The target is a helicase from Gordonia soli.

Target sequence: MRELEARATEAALAGKRVAWFAPTLEIAARSLDEILDHLRASQVVRIRRSTSPRVEVIGGGSIAFASTRNPDAERGRSYDVACIDRADLIDEGRKRSIRFTVMAGEVHERRVAA

Starting nanobody, numbered straight along the chain: QVQLVESGGGLVQAGDSLRLSCAASGRTSMIAHMAWFRQAPGKEREFVAAINWSDGSTYYADSVRGRFTISKDNAKNTVNLRMNSLKSEDTAIYYCAASIGRNVKDLEDDHEYYYWGQGTQVTVSS

Co-folded model of the target and the binder:
């Protein structure tokens, strides 16, 4: 499992609320699928197929998936951890907006693969 | 990942019976519920029936209750839909769907199902 997905999974299994941002929801879905492939059935509480996918895991943690193109969709929600996939594809103003909107204690980023 | 493949669709006459099957493969231990949905031309997709994968509890839409029976075969990782007393309004593409996770809140909501098959056509002529 790739490092950013592993970090999000570990945080969620520790009971934390994780927000995952990618350029599109289709790109985010690839990370969701990779995370699911590494979760045991007993670790998954609920997942929905929607325009705002979220994986709920045992212990009260979760990973919510969103597009960097619409970060305001997460306005008013609080998270312990934010993960920003392909962070080098978004400008610094948008990244600052995401950090402010999420109000997370930790922010982790990944660039497009070298 | 879970893959779902439907089979058993076809053309039948009103009053006939038909049996649909859905084969699940991959990480099937993730499955909580299996369901059938259907979509007629020009209509929204609608719930038909569901079965709890672990305890076998069954659920039906009112329009099919008493005519359709959902069942599972754990050894083959399949779910079946026996459709009796078919009517022309049963004509639709029938989709198999699977939910994952232990807490499905609304079995009739298609958003609760993460994995979907390609569908199989059922046509009931009068």
């Amino acid at each position: 499992m790739r490092e950013l997905e592993a970090r999000a999974t570990e945080a969620a299994l520790a009971g934390k609320r994780v927000a995952w941002f990618a350029p599109t929801l289709e790109i985010a879905a690839r990370s969701l699928d990779e995370i699911l492939d590494h979760l045991r059935a007993s670790q998954v509480v609920r997942i929905r197929r929607s325009t705002s996918p979220r994986v709920e895991v045992i212990g009260g943690g979760s990973i919510a998936f969103a597009s960097t193109r619409n970060p305001d969709a997460e306005r008013g929600r609080s998270y312990d951890v934010a993960c920003i996939d392909r962070a080098d594809l978004i400008d610094e103003g948008r990244k600052r907006s995401i950090r402010f909107t999420v109000m997370a204690g930790e922010v982790h980023e990944r660039r497009v693969a070298a | 990942q879970v893959q779902l493949v439907e089979s058993g669709g076809g053309l039948v006459q009103a009053g006939d019976s038909l049996r649909l099957s859905c084969a699940a493969s991959g990480r099937t231990s993730m499955i909580a519920h299996m369901a059938w949905f259907r979509q007629a031309p020009g209509k929204e997709r609608e719930f038909v029936a569901a079965i709890n994968w672990s305890d076998g509890s069954t659920y039906y839409a009112d329009s099919v209750r008493g005519r359709f029976t959902i069942s599972k075969d754990n050894a083959k990782n399949t779910v079946n839909l026996r459709m009796n007393s078919l009517k022309s309004e049963d004509t639709a593409i029938y989709y198999c769907a699977a939910s994952i996770g232990r807490n499905v809140k609304d079995l009739e909501d298609d958003h609760e199902y993460y994995y979907w098959g390609q569908g199989t056509q059922v046509t009931v002529s009068s």

The structures and binding outcomes here are all predictions, with no experimental measurements behind them.

The first mutant, R102L+H111D, is predicted to leave the nanobody about as able to bind as the starting design, our reference. Both changes are in CDR3. Leu102 keeps the backbone hydrogen bonds that Arg102 makes with target Val44 and Val45, and adds packing against Ser42 and Val45. Asp111 keeps the backbone pairing with target Arg49 and gains a salt bridge to Arg48 and hydrogen bonds to the Arg49 and Ser50 backbone, but gives up the histidine's packing on Arg49. The new contacts bring no clear net benefit, so neither change is kept.

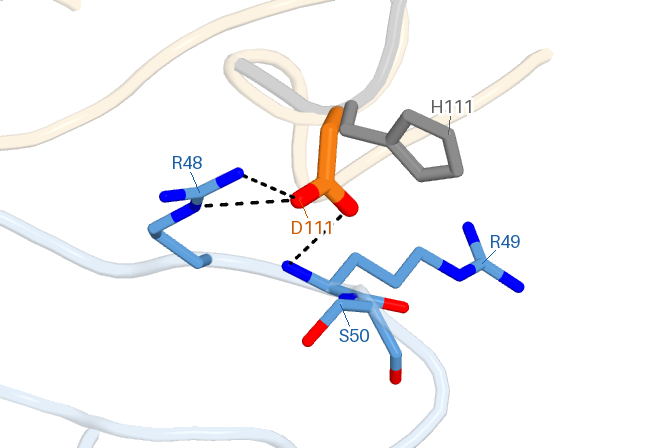
H111D is shown with the old side chain in gray, the new one in orange, and target Arg48, Arg49 and Ser50 in blue. Throughout, dashed lines are the polar contacts of just the one model drawn; the text counts only contacts that most of the models share.

S29D gives a large gain in predicted affinity. This CDR1 residue only grazes target Ala41, whether serine or aspartate, so its own contacts don't explain the result. Elsewhere, binder Tyr115 gains a hydrogen bond to target Asp33, which suggests an indirect effect on how the loops sit. This mutant becomes the reference.

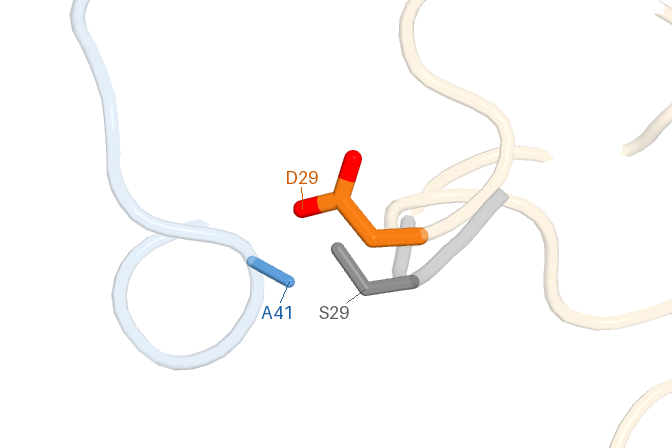
S29D is shown beside target Ala41.

Modelled binding after R102F+Y114W is stronger. Phe102 loses the arginine's contacts with target Ser42 but keeps the backbone pairing and lays its ring against Val44, Val45 and Ile58, a hydrophobic patch that should suit it. Trp114 retains the tyrosine's contacts with target Leu32, Ile47 and Arg49, reaches Ala29 and Pro53 as well, and hydrogen-bonds to Asp33. Binder Tyr115 also packs against that aspartate now. Either change could be responsible, and both go into the reference.

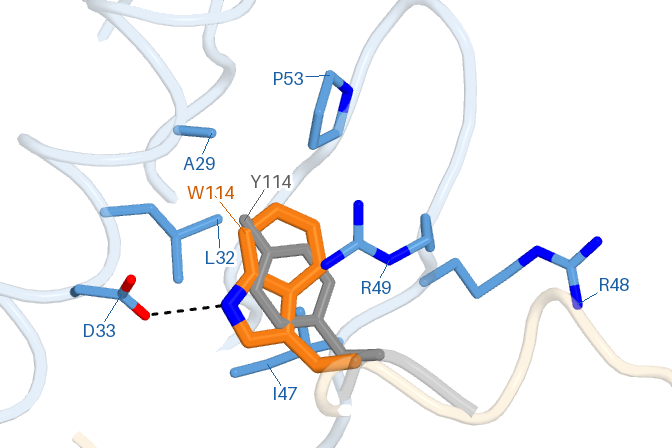
Y114W is shown among target Ala29, Leu32, Asp33, Ile47, Arg48, Arg49 and Pro53.

The computed effect of G101Y+Y113F on binding, judged against the reference, is a large reduction. In the reference CDR3, Gly101 lightly touches target Val44, Val45 and Arg46, and Tyr113 just brushes target Arg49. The mutant cannot be placed reliably, so there are no new contacts to read. My guess is that a ring at 101 crowds a backbone running close to the target strand, though the changes aren't separated here. Both are dropped.

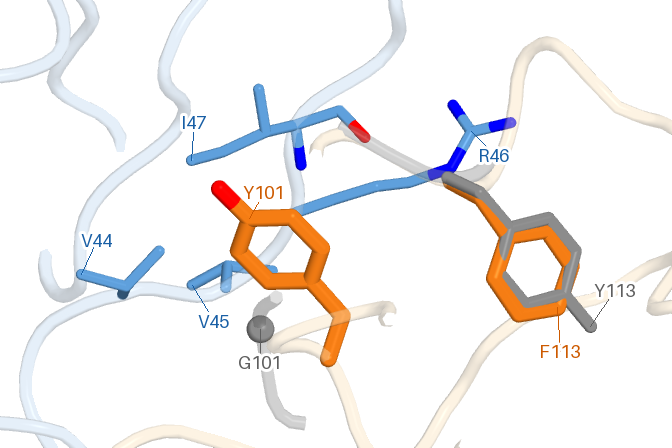
G101Y+Y113F is laid onto the reference pose, with target Val44, Val45, Arg46 and Ile47.

Set against the reference, H111E+W114Y is about level in predicted binding. Glu111 keeps the histidine's contacts with target Arg49 and adds a salt bridge to Arg48. Tyr114 gives up the tryptophan's contacts with target Ala29 and Asp33, and binder Tyr115 stops packing against Asp33. A gain and a loss may cancel, or both changes may matter little. The reference stays.

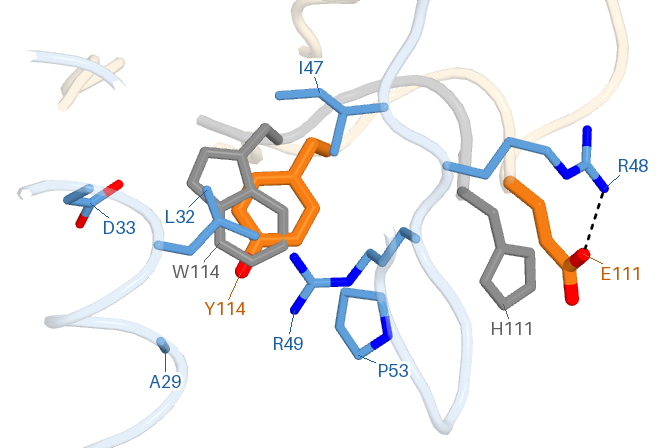
H111E+W114Y is shown with target Ala29, Leu32, Asp33, Ile47, Arg48, Arg49 and Pro53.

For D29V+G101Y, predicted affinity is sharply down. Binder Asp29 and Gly101 make only glancing contact in the reference, yet the mutant has no trustworthy bound structure. Removing the helpful aspartate may contribute, but Tyr101 is common to this result and G101Y+Y113F, which strengthens the suspicion that it doesn't fit. Neither change is kept.

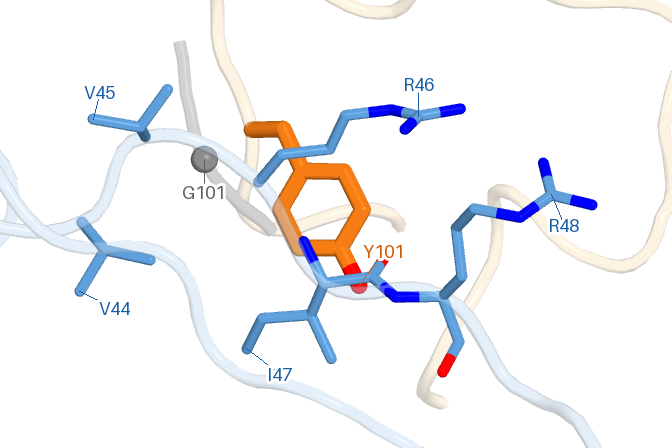
G101Y is laid onto the reference pose, with target Val44, Val45, Arg46, Ile47 and Arg48.

G101S+W114Y is expected to leave the nanobody far less able to bind. Ser101 makes more contact than glycine, packing against target Arg46 and hydrogen-bonding to the Ile47 backbone, but its neighbors suffer. Binder Phe102 loses its backbone bond to target Val44 and its packing on Ile58, and binder Asn103 no longer packs against target Val45. Tyr114 also lacks the tryptophan's contacts with target Ala29, Asp33 and Pro53. Since W114Y is tolerated alongside H111E, I suspect that even a small side chain at 101 distorts the strand pairing. The reference is unchanged.

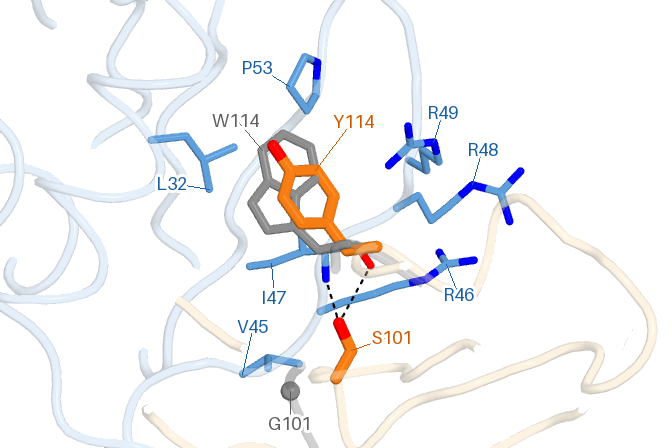
G101S+W114Y is shown with target Leu32, Val45, Arg46, Ile47, Arg48, Arg49 and Pro53.

F102L+K105D gives a loss in predicted affinity. Leu102 holds the backbone bonds and still rests on target Val45, but lacks the ring's packing against Val44 and Ile58. In CDR3, Asp105 replaces the lysine's packing on target Arg46 with a salt bridge, while binder Glu112 loses its own bridge to that arginine. The likely balance is less hydrophobic contact and a salt bridge that has merely moved. Both changes are dropped.

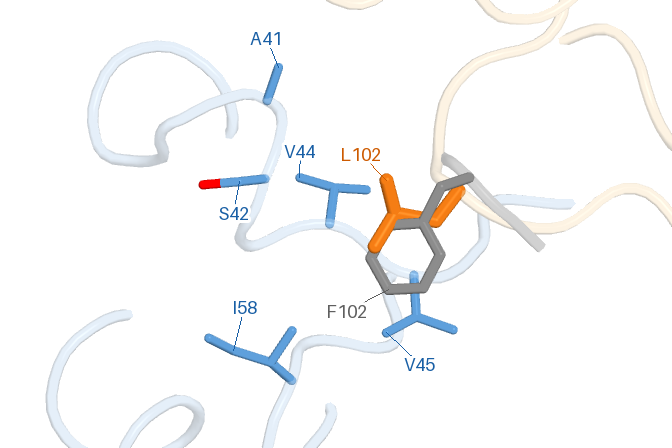
F102L is shown with target Ala41, Ser42, Val44, Val45 and Ile58.

Binding after A32S+W114Y is predicted to be stronger. Binder position 32, in CDR1, has no persistent target contact as alanine or serine. Tyr114 again gives up target Ala29 and Asp33, and binder Tyr115 loses its packing on Asp33. Meanwhile, binder Arg27 gains a hydrogen bond to the target Asp37 backbone, and Phe102 picks up target Ser42. The other W114Y mutants show no gain, so Ser32 may be helping by adjusting the loops, but it isn't tested alone. This pair is carried into the reference.

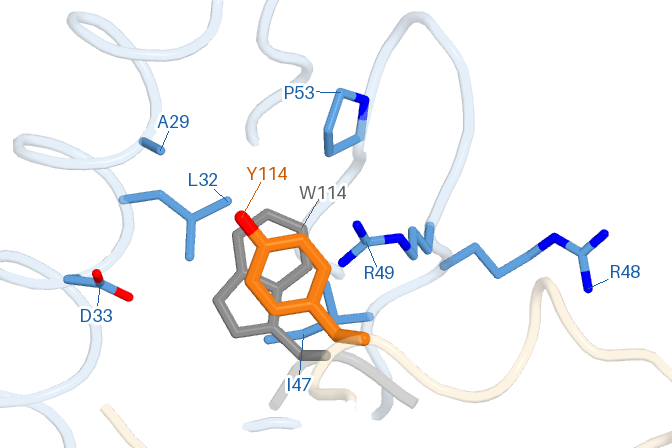
W114Y is shown among target Ala29, Leu32, Asp33, Ile47, Arg48, Arg49 and Pro53.

Judged against that reference, the effect of G101P+Y115R is a steep reduction in modelled binding. No dependable pose emerges, so any explanation rests on the old contacts. Proline would restrict the backbone where Gly101 runs beside target Val44 to Arg46. Arg115 removes the CDR3 tyrosine that hydrogen-bonds to target Asp33, and an opposite charge doesn't guarantee the geometry to replace it. Neither change is kept.

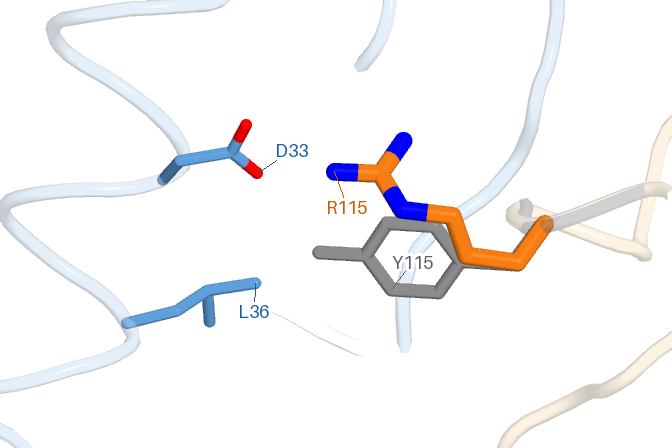
Y115R is laid onto the reference pose beside target Asp33 and Leu36.

When R27K is set against the reference, its computed binding is practically indistinguishable. Arg27, in CDR1, hydrogen-bonds to the backbone of target Leu36, Asp37 and Leu39 at the end of a helix, whereas Lys27 simply rests against Asp37. Binder Met30 trades target Leu36 for Arg40, Gln1 loses its backbone bond to target Asp37, and Trp116 comes off target Arg49. Those contacts seem dispensable here, perhaps because a positive charge remains by the acidic helix end. The reference keeps Arg27.

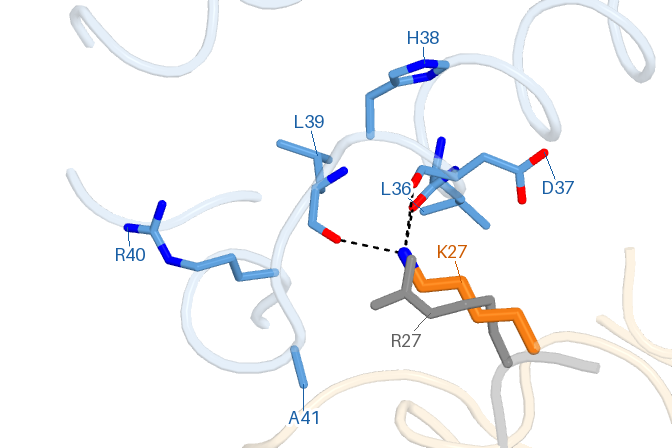
R27K is shown with target Leu36, Asp37, His38, Leu39, Arg40 and Ala41.

For R27E+F102Y, expected affinity is far down. The mutant has no reliable placement on the target. Glu27 would put a negative charge near target Asp37 and the backbone carbonyls that arginine can donate to, while Tyr102 would bring a hydroxyl to the largely hydrophobic patch of target Val44, Val45 and Ile58. The charge reversal looks more disruptive, but either could contribute, and both are dropped.

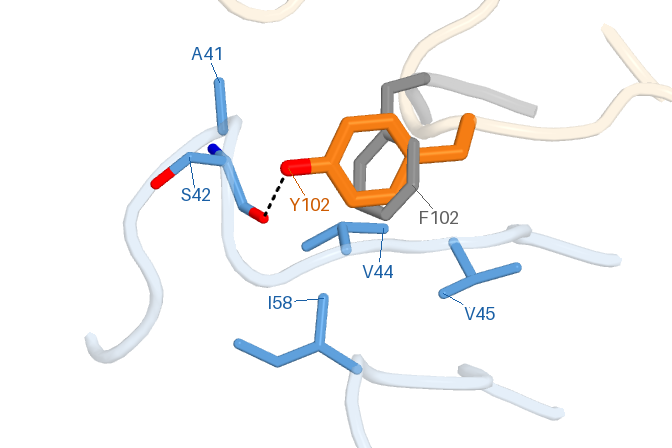
F102Y is shown with target Ala41, Ser42, Val44, Val45 and Ile58.

Y114F is predicted to leave the nanobody less able to bind. Phe114 makes the same contacts as tyrosine with target Leu32, Ile47, Arg49 and Pro53, and the visible loss is elsewhere, between binder Met30 and target Leu36. The local contacts don't explain the drop. Tyrosine and tryptophan each hydrogen-bond to target Asp33 in some of these structures, so a polar group on the ring may be useful. Tyr114 stays.

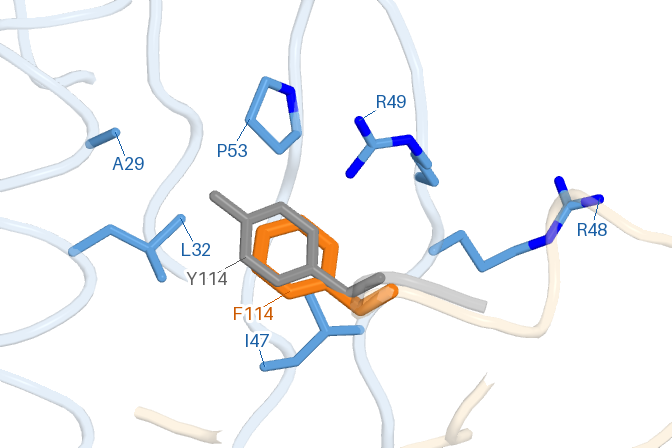
Y114F is shown with target Ala29, Leu32, Ile47, Arg48, Arg49 and Pro53.

Y115L brings a large loss in predicted affinity. Leucine's side chain cannot make the tyrosine's hydrogen bond to target Asp33, and the mutant yields no convincing complex. As a single change, this ties the loss to binder position 115, although it doesn't tell us whether the hydroxyl or the ring matters more. The reference stands.

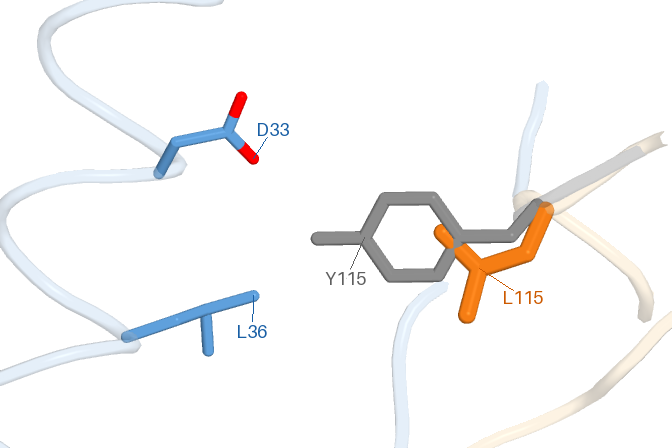
Y115L is laid onto the reference pose beside target Asp33 and Leu36.

Computed binding after I100K+Y115T is much weaker. In CDR3, Lys100 preserves the isoleucine's backbone pairing and packing with target Ile47, though a charge by that hydrophobic side chain may carry a cost. Thr115 loses the bond to target Asp33 and makes no lasting contact, and framework Trp116 loses its packing on target Arg49. Given Y115L, removing the tyrosine could be enough to explain this. Neither change is kept.

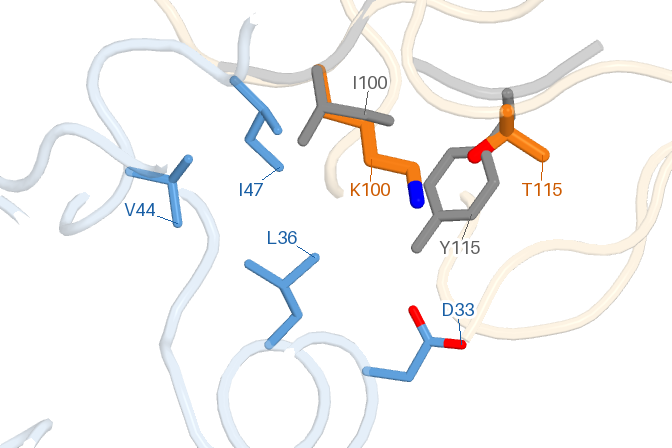
I100K+Y115T is shown with target Asp33, Leu36, Val44 and Ile47.

The predicted effect of M30F+H111D, relative to the reference, is a reduction in binding. In CDR1, Phe30 keeps the methionine's contacts with target Leu36 and Ala41 but swaps Leu39 for Arg40 and Val44. Binder Arg27 gains a salt bridge to target Asp37 while losing its bonds to the Asp37 and Leu39 backbone, and binder Gln1 loses its bond to Asp37. Asp111 again bridges to target Arg48, but gives up packing on Arg49 and Ser50. With H111D tolerated alongside R102L, the bulky ring displacing CDR1 seems the likelier cause. Both changes are dropped.

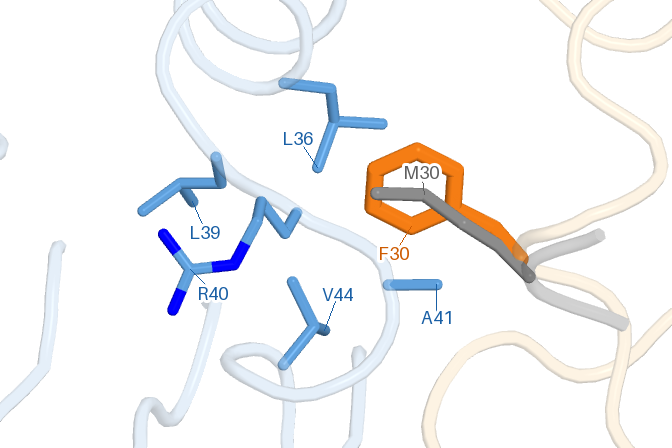
M30F is shown with target Leu36, Leu39, Arg40, Ala41 and Val44.

The best design overall is S29D+A32S+R102F, with position 114 back at its original tyrosine. It is predicted to bind far better than the start, and its interface is modelled with confidence.

Final sequence: QVQLVESGGGLVQAGDSLRLSCAASGRTDMISHMAWFRQAPGKEREFVAAINWSDGSTYYADSVRGRFTISKDNAKNTVNLRMNSLKSEDTAIYYCAASIGFNVKDLEDDHEYYYWGQGTQVTVSS

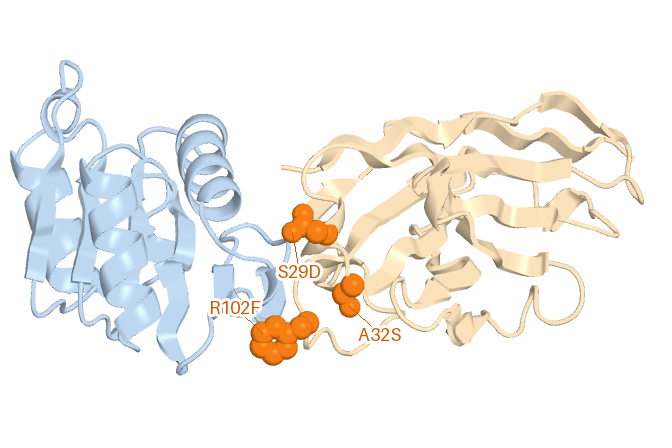
The whole final complex is shown with the target in pale blue, the binder in pale orange, and the side chains that differ from the start as orange spheres.

For this target, the predictions favor a CDR3 that pairs backbone to backbone with the stretch from target Val44 to Arg49, through binder Ile100, Phe102, Asn103 and His111, with glycine at 101. They favor phenylalanine at binder 102 over the hydrophobic patch, tyrosine or tryptophan at 114 against target Leu32, Ile47 and Pro53, and Tyr115 to hydrogen-bond with target Asp33. Binder Asp109 and Glu112 already meet target Arg48 and Arg46, and mutants adding another acid at 105 or 111 show no net gain. In CDR1, the preferred combination is a positive residue at 27, a flexible methionine at 30, Asp29 and possibly Ser32, the last two apparently acting indirectly.

The predictions argue most strongly against replacing binder Gly101 or Tyr115, and plainly against removing the hydroxyl of Tyr114. An acid at 27, a ring at 30 and a charge at 100 also look risky, though each appears only alongside another change.